# Mutating a minibinder against an Actinomycetes DUF4442 domain-containing protein

Target: MSTDYALIGEGMKQAVPWVGSNGVEFEHIGPDKVVATIADDARQHNHVGGLHAAMIFGIGETASGALLMTAFADQLGRATPLVAKAEIGYRKVALGPLRAEAVLGRDAAEVVAELDAGQRPEFPVHVTITNAEGVTTTELTVLWTLRPNRP

Starting binder: SDPNLEERAEETIVQSRAAIREVERVRRKYAGDPDKIIFLFFSGVQVRSLKRLIRQIRRAQRAGDRRALRAAVDLAAQLARGARIWLGAFLRSQ

Modelled complex:
Amino acid sequence: MSTDYALIGEGMKQAVPWVGSNGVEFEHIGPDKVVATIADDARQHNHVGGLHAAMIFGIGETASGALLMTAFADQLGRATPLVAKAEIGYRKVALGPLRAEAVLGRDAAEVVAELDAGQRPEFPVHVTITNAEGVTTTELTVLWTLRPNRP
Amino acid sequence: SDPNLEERAEETIVQSRAAIREVERVRRKYAGDPDKIIFLFFSGVQVRSLKRLIRQIRRAQRAGDRRALRAAVDLAAQLARGARIWLGAFLRSQ
């Protein structure tokens, strides 16, 4: 299990075509933080030369999913992760390449304790998206839940 | 156009079926192992996707729909390569 973090990044790239096809790379994968990047691609530009809003959301959501996989890997046999909602603030034109940093907005142990108690916990993942100059262009919060699997 | 599309489709189906067999053999070895959940999760997605794409290739061939055929063949080839890469990464980590 100690090598599973690298396996998560490769698994996403190889099993999810959008991830594998769009120049997504993982700079860091751990239970505290995931950092993913997406390449600049002129075919994906919006009308002002930044990456299209869908691509910006895509890299952020991808980073949040990878973080979920690292933080709750041991729970995936008994619970199904689902997105409940997402809120995104596009603050500045996002000239690619972009870097998405995802962190848990809640203590993972508290989430697991609620799942142990038979509940359906929710937890936010906060994503900050920056350009090559380190300027934050976009902020995203993905609210995840862990739905207990049926026996 | 793509003059080799039908040959690529046949090769892609063969490669996809081979990838599925290899992955399923390893999945059976580790079935139910709680320490292998990440492997079982992604490899399961890959097997289901490849099976669906083989059916999409066959449907497009029967319909004579070359655009749909090319799309399904290209995606299946990508996913078959990805399944072998993922399997290799998992096996090296064992």
């Amino acid at each position: 299990m100690s090598t599973d973090y690298a396996l998560i990044g490769e698994g996403m790239k190889q099993a999810v075509p959008w991830v594998g096809s769009n120049g997504v790379e993982f700079e860091h994968i751990g239970p505290d933080k995931v950092v993913a990047t997406i390449a600049d691609d002129a075919r994906q530009h919006n009308h002002v030369g930044g990456l299209h809003a869908a691509m910006i959301f895509g890299i952020g959501e991808t980073a949040s999913g990878a973080l979920l996989m690292t933080a709750f890997a041991d729970q995936l046999g008994r619970a199904t992760p689902l997105v409940a909602k997402a809120e995104i603030g596009y603050r500045k034109v996002a000239l690619g390449p972009l870097r998405a940093e995802a962190v848990l907005g809640r203590d993972a142990a508290e989430v697991v304790a609620e799942l142990d108690a038979g509940q359906r916990p929710e937890f936010p993942v906060h994503v900050t998206i920056t350009n090559a100059e380190g300027v934050t262009t976009t902020e995203l919060t993905v609210l995840w839940t862990l739905r207990p699997n049926r026996p | 156009s793509d003059p080799n599309l039908e040959e690529r489709a046949e090769e892609t189906i063969v490669q996809s079926r081979a990838a599925i067999r290899e992955v399923e053999r390893v999945r059976r070895k580790y079935a139910g192992d709680p320490d292998k959940i990440i492997f079982l999760f992604f490899s399961g997605v890959q097997v289901r996707s490849l099976k669906r794409l083989i059916r999409q290739i066959r449907r497009a061939q029967r319909a004579g729909d070359r655009r749909a055929l090319r799309a399904a063949v290209d995606l299946a080839a990508q996913l078959a390569r990805g399944a072998r890469i993922w399997l290799g990464a998992f096996l090296r980590s064992q």

All structures and binding outcomes here are computed, and none has been measured.

## Q78A/I85T

Predicted binding after Q78A/I85T is far worse than that of the starting design, which stays the incumbent. On binder helix 3, Gln78 originally hydrogen-bonds to target Ser21 and Ile85 packs against target Gln14. Alanine cannot make that bond and threonine offers less nonpolar surface, so either could explain why the mutant has no reliable placement.

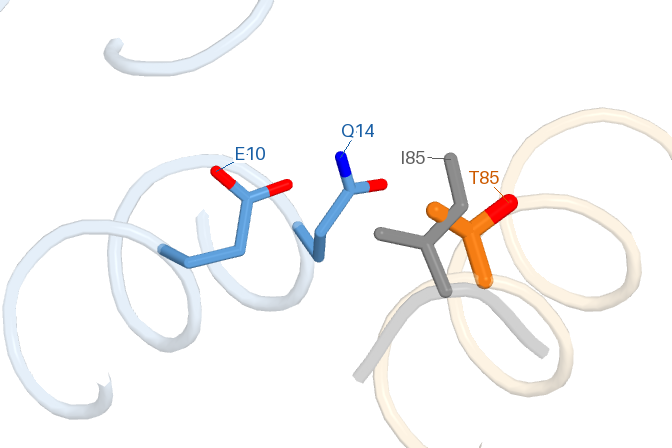
I85T beside target Glu10 and Gln14, with the old side chain gray, the new one orange and target residues blue. Dashes in these pictures mark polar contacts in a single prediction; the text goes by what most predictions agree on, which may be fewer bonds.

## F42I/W86Y

F42I/W86Y tightens the binder's predicted grip, and this mutant becomes the incumbent. On helix 2, Ile42 keeps target Gly11 and Met69 but gives up phenylalanine's contacts with Met12 and Ala15. On helix 3, Tyr86 covers target Leu7, Glu10, Gly11 and Gln14, as tryptophan does. Binder Ile37 gains target Asp74, and binder Phe41 gains target Leu76 and Pro81. Smaller side chains may let the helices settle differently, though neither mutation is isolated.

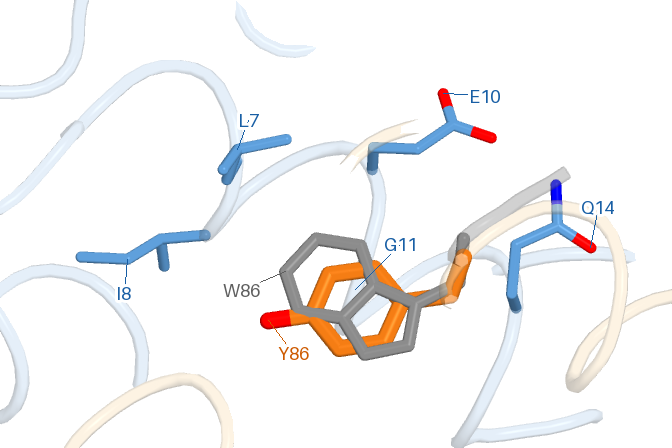
W86Y with target Leu7, Ile8, Glu10, Gly11 and Gln14.

## I38M/L79R

On this prediction, I38M/L79R would make binding far weaker, leaving no dependable pose. In the incumbent, Ile38 on helix 2 rests against target Ile8 and Ala73, and Leu79 on helix 3 against target Pro17. Both patches are nonpolar, so arginine's charge may be unwelcome, and flexible methionine may fit less well than isoleucine.

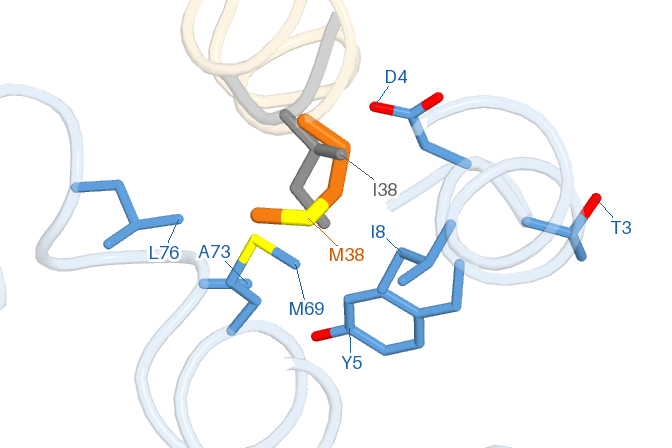
I38M among target residues including Ile8, Met69, Ala73 and Leu76.

## Q46V/A89F

The Q46V/A89F mutant is predicted to be a far weaker binder than the incumbent. Val46 on helix 2 keeps glutamine's contact with target Ala15. On helix 3, Ala89 only grazes target Leu7, whereas Phe89 lies against Ala6, Leu7 and Glu10. Binder Ile37 loses target Asp74, but other contacts appear, so the contacts alone do not explain the drop.

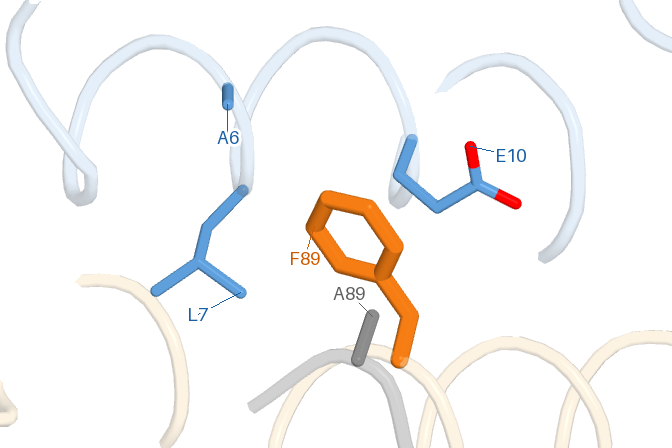
A89F with target Ala6, Leu7 and Glu10.

## Q78Y/I85R

Q78Y/I85R is predicted to harm binding. Binder Tyr78 trades the hydrogen bond to target Ser21 for packing on Pro17, while binder Arg85 stays against target Gln14. Binder Ile42 loses target Met69, although binder Tyr86 gains a hydrogen bond to the backbone of target Leu7. As with Q78A/I85T, losing the Ser21 bond is a plausible cause, but so is losing the isoleucine.

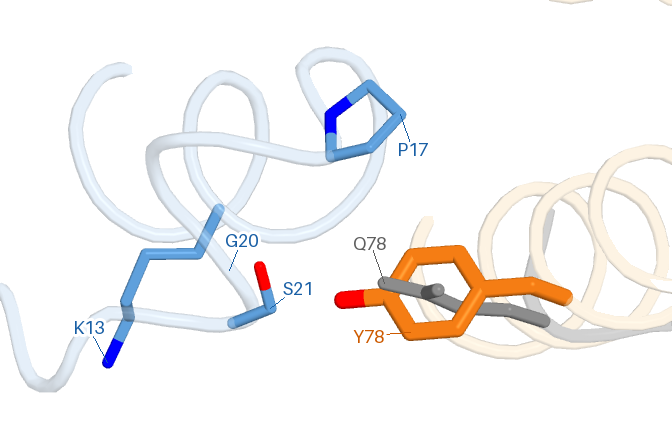
Q78Y with target Lys13, Pro17, Gly20 and Ser21.

## F41Y/A89S

Modelled binding after F41Y/A89S is on par with the incumbent's, and neither mutation is kept. Tyr41 on helix 2 meets target Met69, Leu76 and Pro81 just as phenylalanine does, suggesting that there is room for a hydroxyl. Binder Ser89 only brushes target Leu7 and Glu10. The bond from binder Tyr86 to the target backbone appears again, without evident benefit.

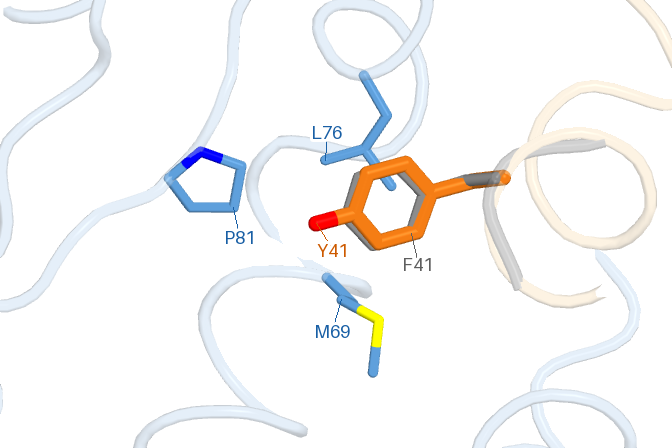
F41Y with target Met69, Leu76 and Pro81.

## S93Y/Q94R

S93Y/Q94R leaves the predicted grip about as it is, and the incumbent stands. At the end of binder helix 3, Ser93 skims target Asp4 and Leu7, while Tyr93 packs against Leu7. The binder's terminal residue 94 makes no lasting contact as glutamine or arginine. This end appears peripheral to binding.

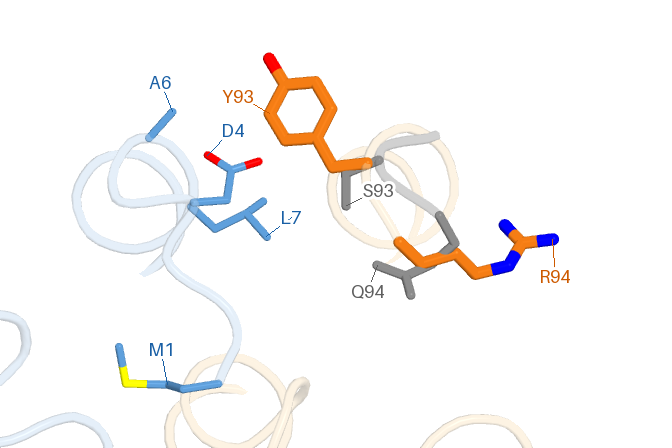
S93Y/Q94R with target Met1, Asp4, Ala6 and Leu7.

## L75F/F90I

On this prediction, L75F/F90I would weaken binding. Both sit on helix 3, where Phe75 keeps leucine's contact with target Pro17 and Ile90 packs on target Leu7, which Phe90 hardly reaches. However, binder Tyr86 loses Leu7 and binder Ile37 loses target Asp74. The new packing may come at the expense of more useful contacts.

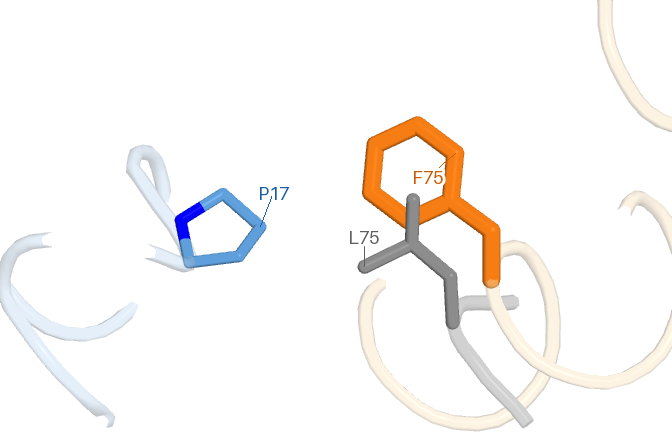
L75F with target Pro17.

## I42F/Q94L

The I42F/Q94L mutant is a stronger predicted binder than the incumbent and replaces it. Where binder Ile42 reaches only target Gly11 and Met69, the restored phenylalanine also covers Ile8, Met12 and Ala15. Binder Ile38 gains target Leu7 and binder Tyr86 bonds to its backbone, while the contacts with target Asp74 and Pro81 disappear.

Binder Leu94 stays clear of the target, so the ring is the likelier cause: glycine and alanine leave space that a broad side chain can fill. This also suggests that the earlier gain owes more to W86Y than to F42I.

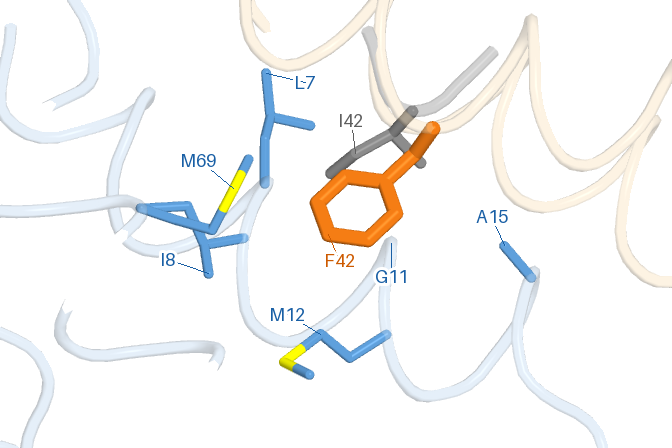
I42F with target Leu7, Ile8, Gly11, Met12, Ala15 and Met69.

## F41Y/Y86F

For predicted binding, F41Y/Y86F is of little consequence, and it is not adopted. Binder Tyr41 keeps target Met69. Binder Phe86 loses the hydrogen bond to the backbone of target Leu7 but still packs on Leu7, Glu10, Gly11 and Gln14. The ring seems to matter more than its hydroxyl.

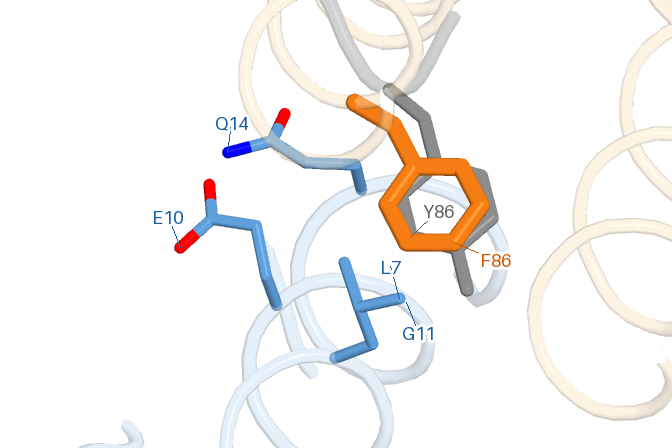
Y86F with target Leu7, Glu10, Gly11 and Gln14.

## F41I/F42H

Computed binding after F41I/F42H is worse than the incumbent's. Binder Ile41 keeps target Met69 and adds Leu76, and binder His42 touches the same residues as phenylalanine. With no loss of contacts to blame, chemistry may be responsible: histidine puts polar nitrogens on a largely nonpolar patch. Removing the ring at binder position 41 could also contribute.

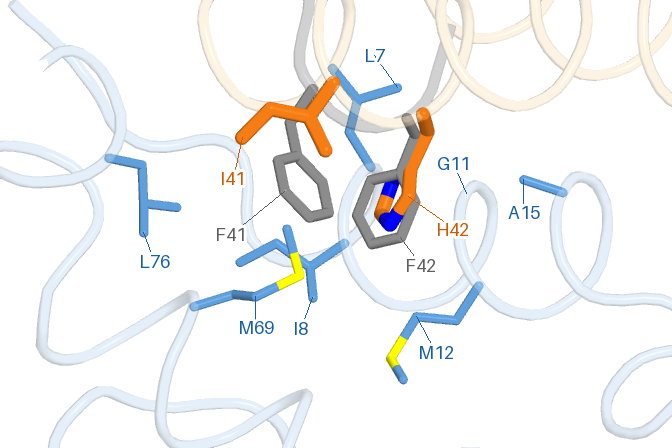
F41I/F42H among target residues including Gly11, Met12, Ala15, Met69 and Leu76.

## F41Y/F90M

F41Y/F90M keeps the modelled grip much the same, so the incumbent remains. Binder Tyr41 adds target Leu76 to its Met69 contact, and binder Met90 sits more fully against target Leu7 than phenylalanine does. Extra packing at these edges brings no apparent return.

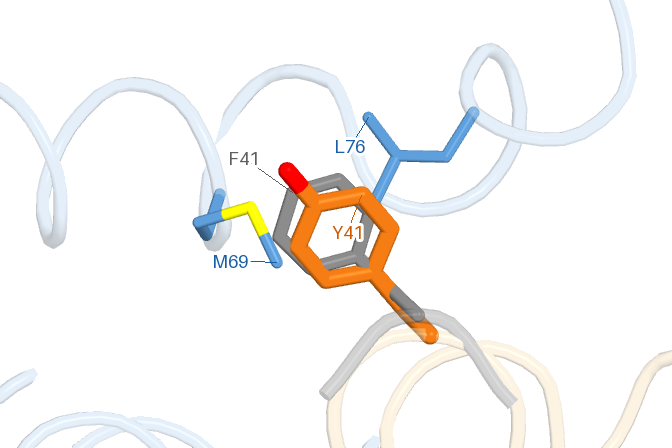
F41Y with target Met69 and Leu76.

## I38L/G82Q

On this prediction, I38L/G82Q would make binding far weaker, and the binder cannot be placed with confidence. In the incumbent, Ile38 fits against target Leu7, Ile8 and Ala73, and Gly82 on helix 3 lies just beside target Gln14. Leucine's different branching may spoil the first fit, or glutamine may crowd the space that glycine leaves.

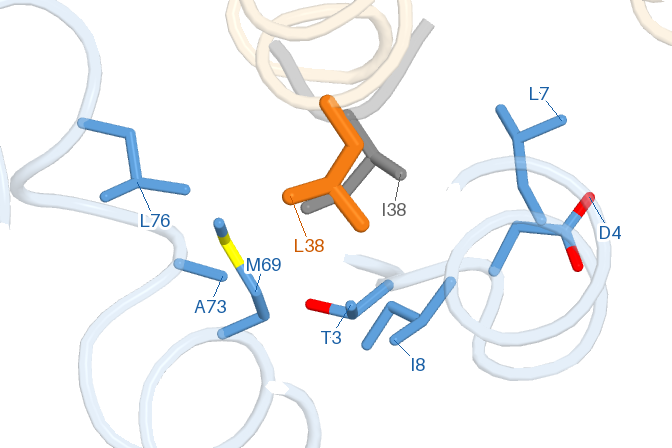
I38L among target residues including Leu7, Ile8, Met69 and Ala73.

## F42Y/S93Y

The F42Y/S93Y mutant is predicted to bind about as well as the incumbent and is not carried forward. Binder Tyr42 loses target Ile8 but retains Gly11, Met12, Ala15 and Met69, so a similar ring seems acceptable. Binder Tyr93 turns serine's glancing contacts into packing on target Thr3, Ala6 and Leu7, with no net gain.

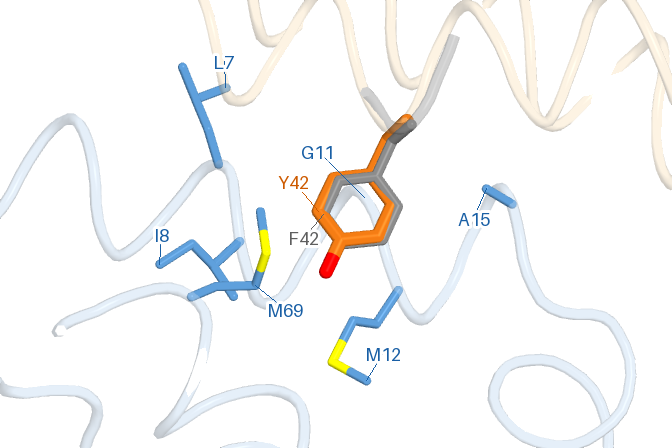
F42Y with target Leu7, Ile8, Gly11, Met12, Ala15 and Met69.

## F42M/G82N

F42M/G82N is predicted to be very harmful to binding. Binder Met42 holds target Gly11, Met12 and Met69 but loses Ile8 and Ala15. Binder Asn82 packs on target Gln14 and hydrogen-bonds to its backbone, which does not rescue the mutant. Since the smaller Ile42 is tolerated in an earlier incumbent, crowding at position 82 is a reasonable suspect, though methionine may share the blame.

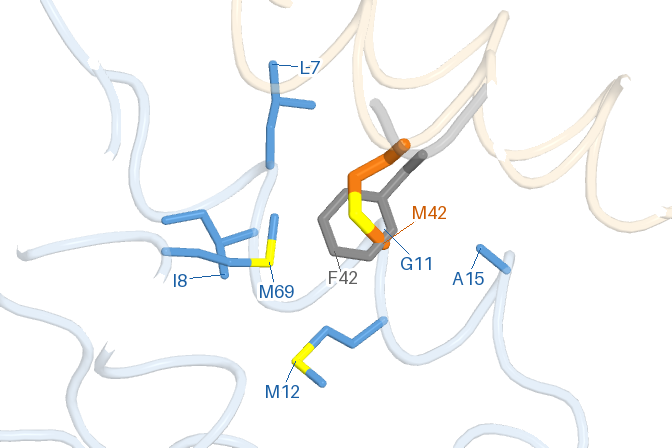
F42M with target Leu7, Ile8, Gly11, Met12, Ala15 and Met69.

## F42M/A89P

Predicted binding after F42M/A89P is far worse than the incumbent's, with no credible pose. Methionine again removes the binder's broadly packed Phe42 ring. Proline replaces an alanine that only skims target Leu7 and Glu10, but it lacks a backbone amide hydrogen and may distort helix 3 near binder Tyr86. The two effects cannot be separated.

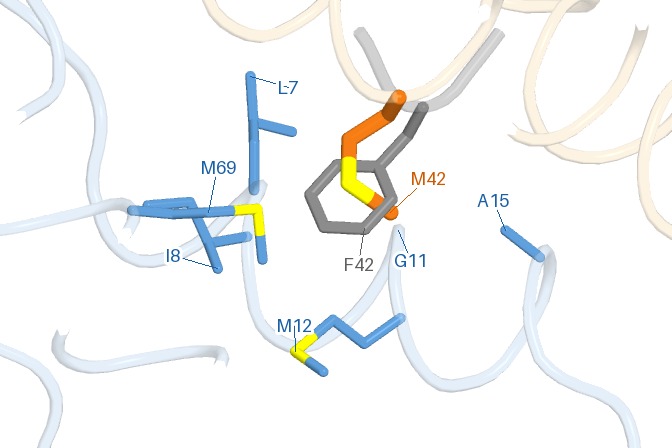
F42M shown against target residues including Gly11, Met12, Ala15 and Met69.

## D35L/I37R

D35L/I37R leaves the predicted grip essentially unchanged, and the incumbent stands. In a binder loop, Leu35 loses aspartate's faint contact with target Asp4. On helix 2, Arg37 trades isoleucine's packing on target Leu76 for packing on Asp74 and a hydrogen bond to its backbone. This edge seems to accept either chemistry.

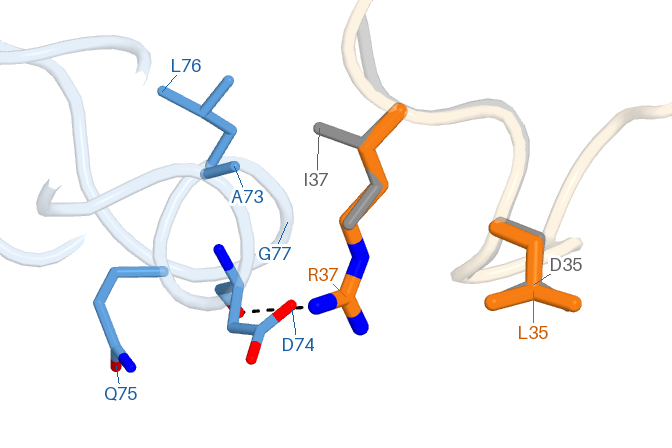
D35L/I37R with target Ala73, Asp74, Gln75, Leu76 and Gly77.

## The resulting design

The best design overall is the I42F/Q94L mutant: SDPNLEERAEETIVQSRAAIREVERVRRKYAGDPDKIIFLFFSGVQVRSLKRLIRQIRRAQRAGDRRALRAAVDLAAQLARGARIYLGAFLRSL

With Phe42 restored, it differs from the start only by W86Y/Q94L. Its predicted binding is far better than the starting design's, and its interface is confidently modelled. Tyr86 probably accounts for the gain, since Leu94 makes no persistent target contact, but neither mutation is tested alone.

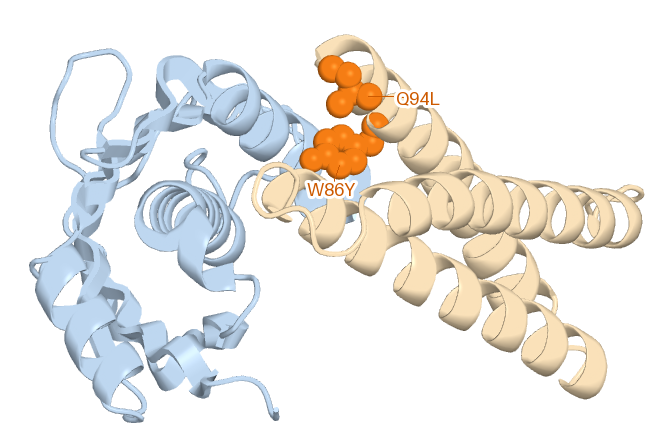
The final complex, with the target pale blue, the binder pale orange and side chains that differ from the start as orange spheres.

## What the target wants from a binder

The predictions favor aromatic rings around target Gly11. Binder position 42 suits phenylalanine or tyrosine, reaching across to target Met12, Ala15 and Met69. Binder position 86 suits tyrosine or phenylalanine, apparently more than tryptophan, along target Leu7, Glu10 and Gln14.

Around these, they favor keeping binder Ile38 against target Leu7, Ile8 and Ala73, and phenylalanine or tyrosine at binder position 41 against target Met69. Binder Val45 and Gln46 cover target Ala15, and binder Leu75 and Leu79 cover target Pro17. Binder Gln78 supplies the hydrogen bond to target Ser21, while binder Ile85 packs on target Gln14. Binder positions 35, 37, 93 and 94 look permissive.

In the binder, the predictions argue against enlarging Gly82, histidine or methionine at 42, arginine at 79, and phenylalanine or proline at 89. Each warning comes from paired mutations, so the individual causes remain inferred. Added contacts at the rim do not by themselves improve predicted binding, and keeping the central rings well seated appears to matter more.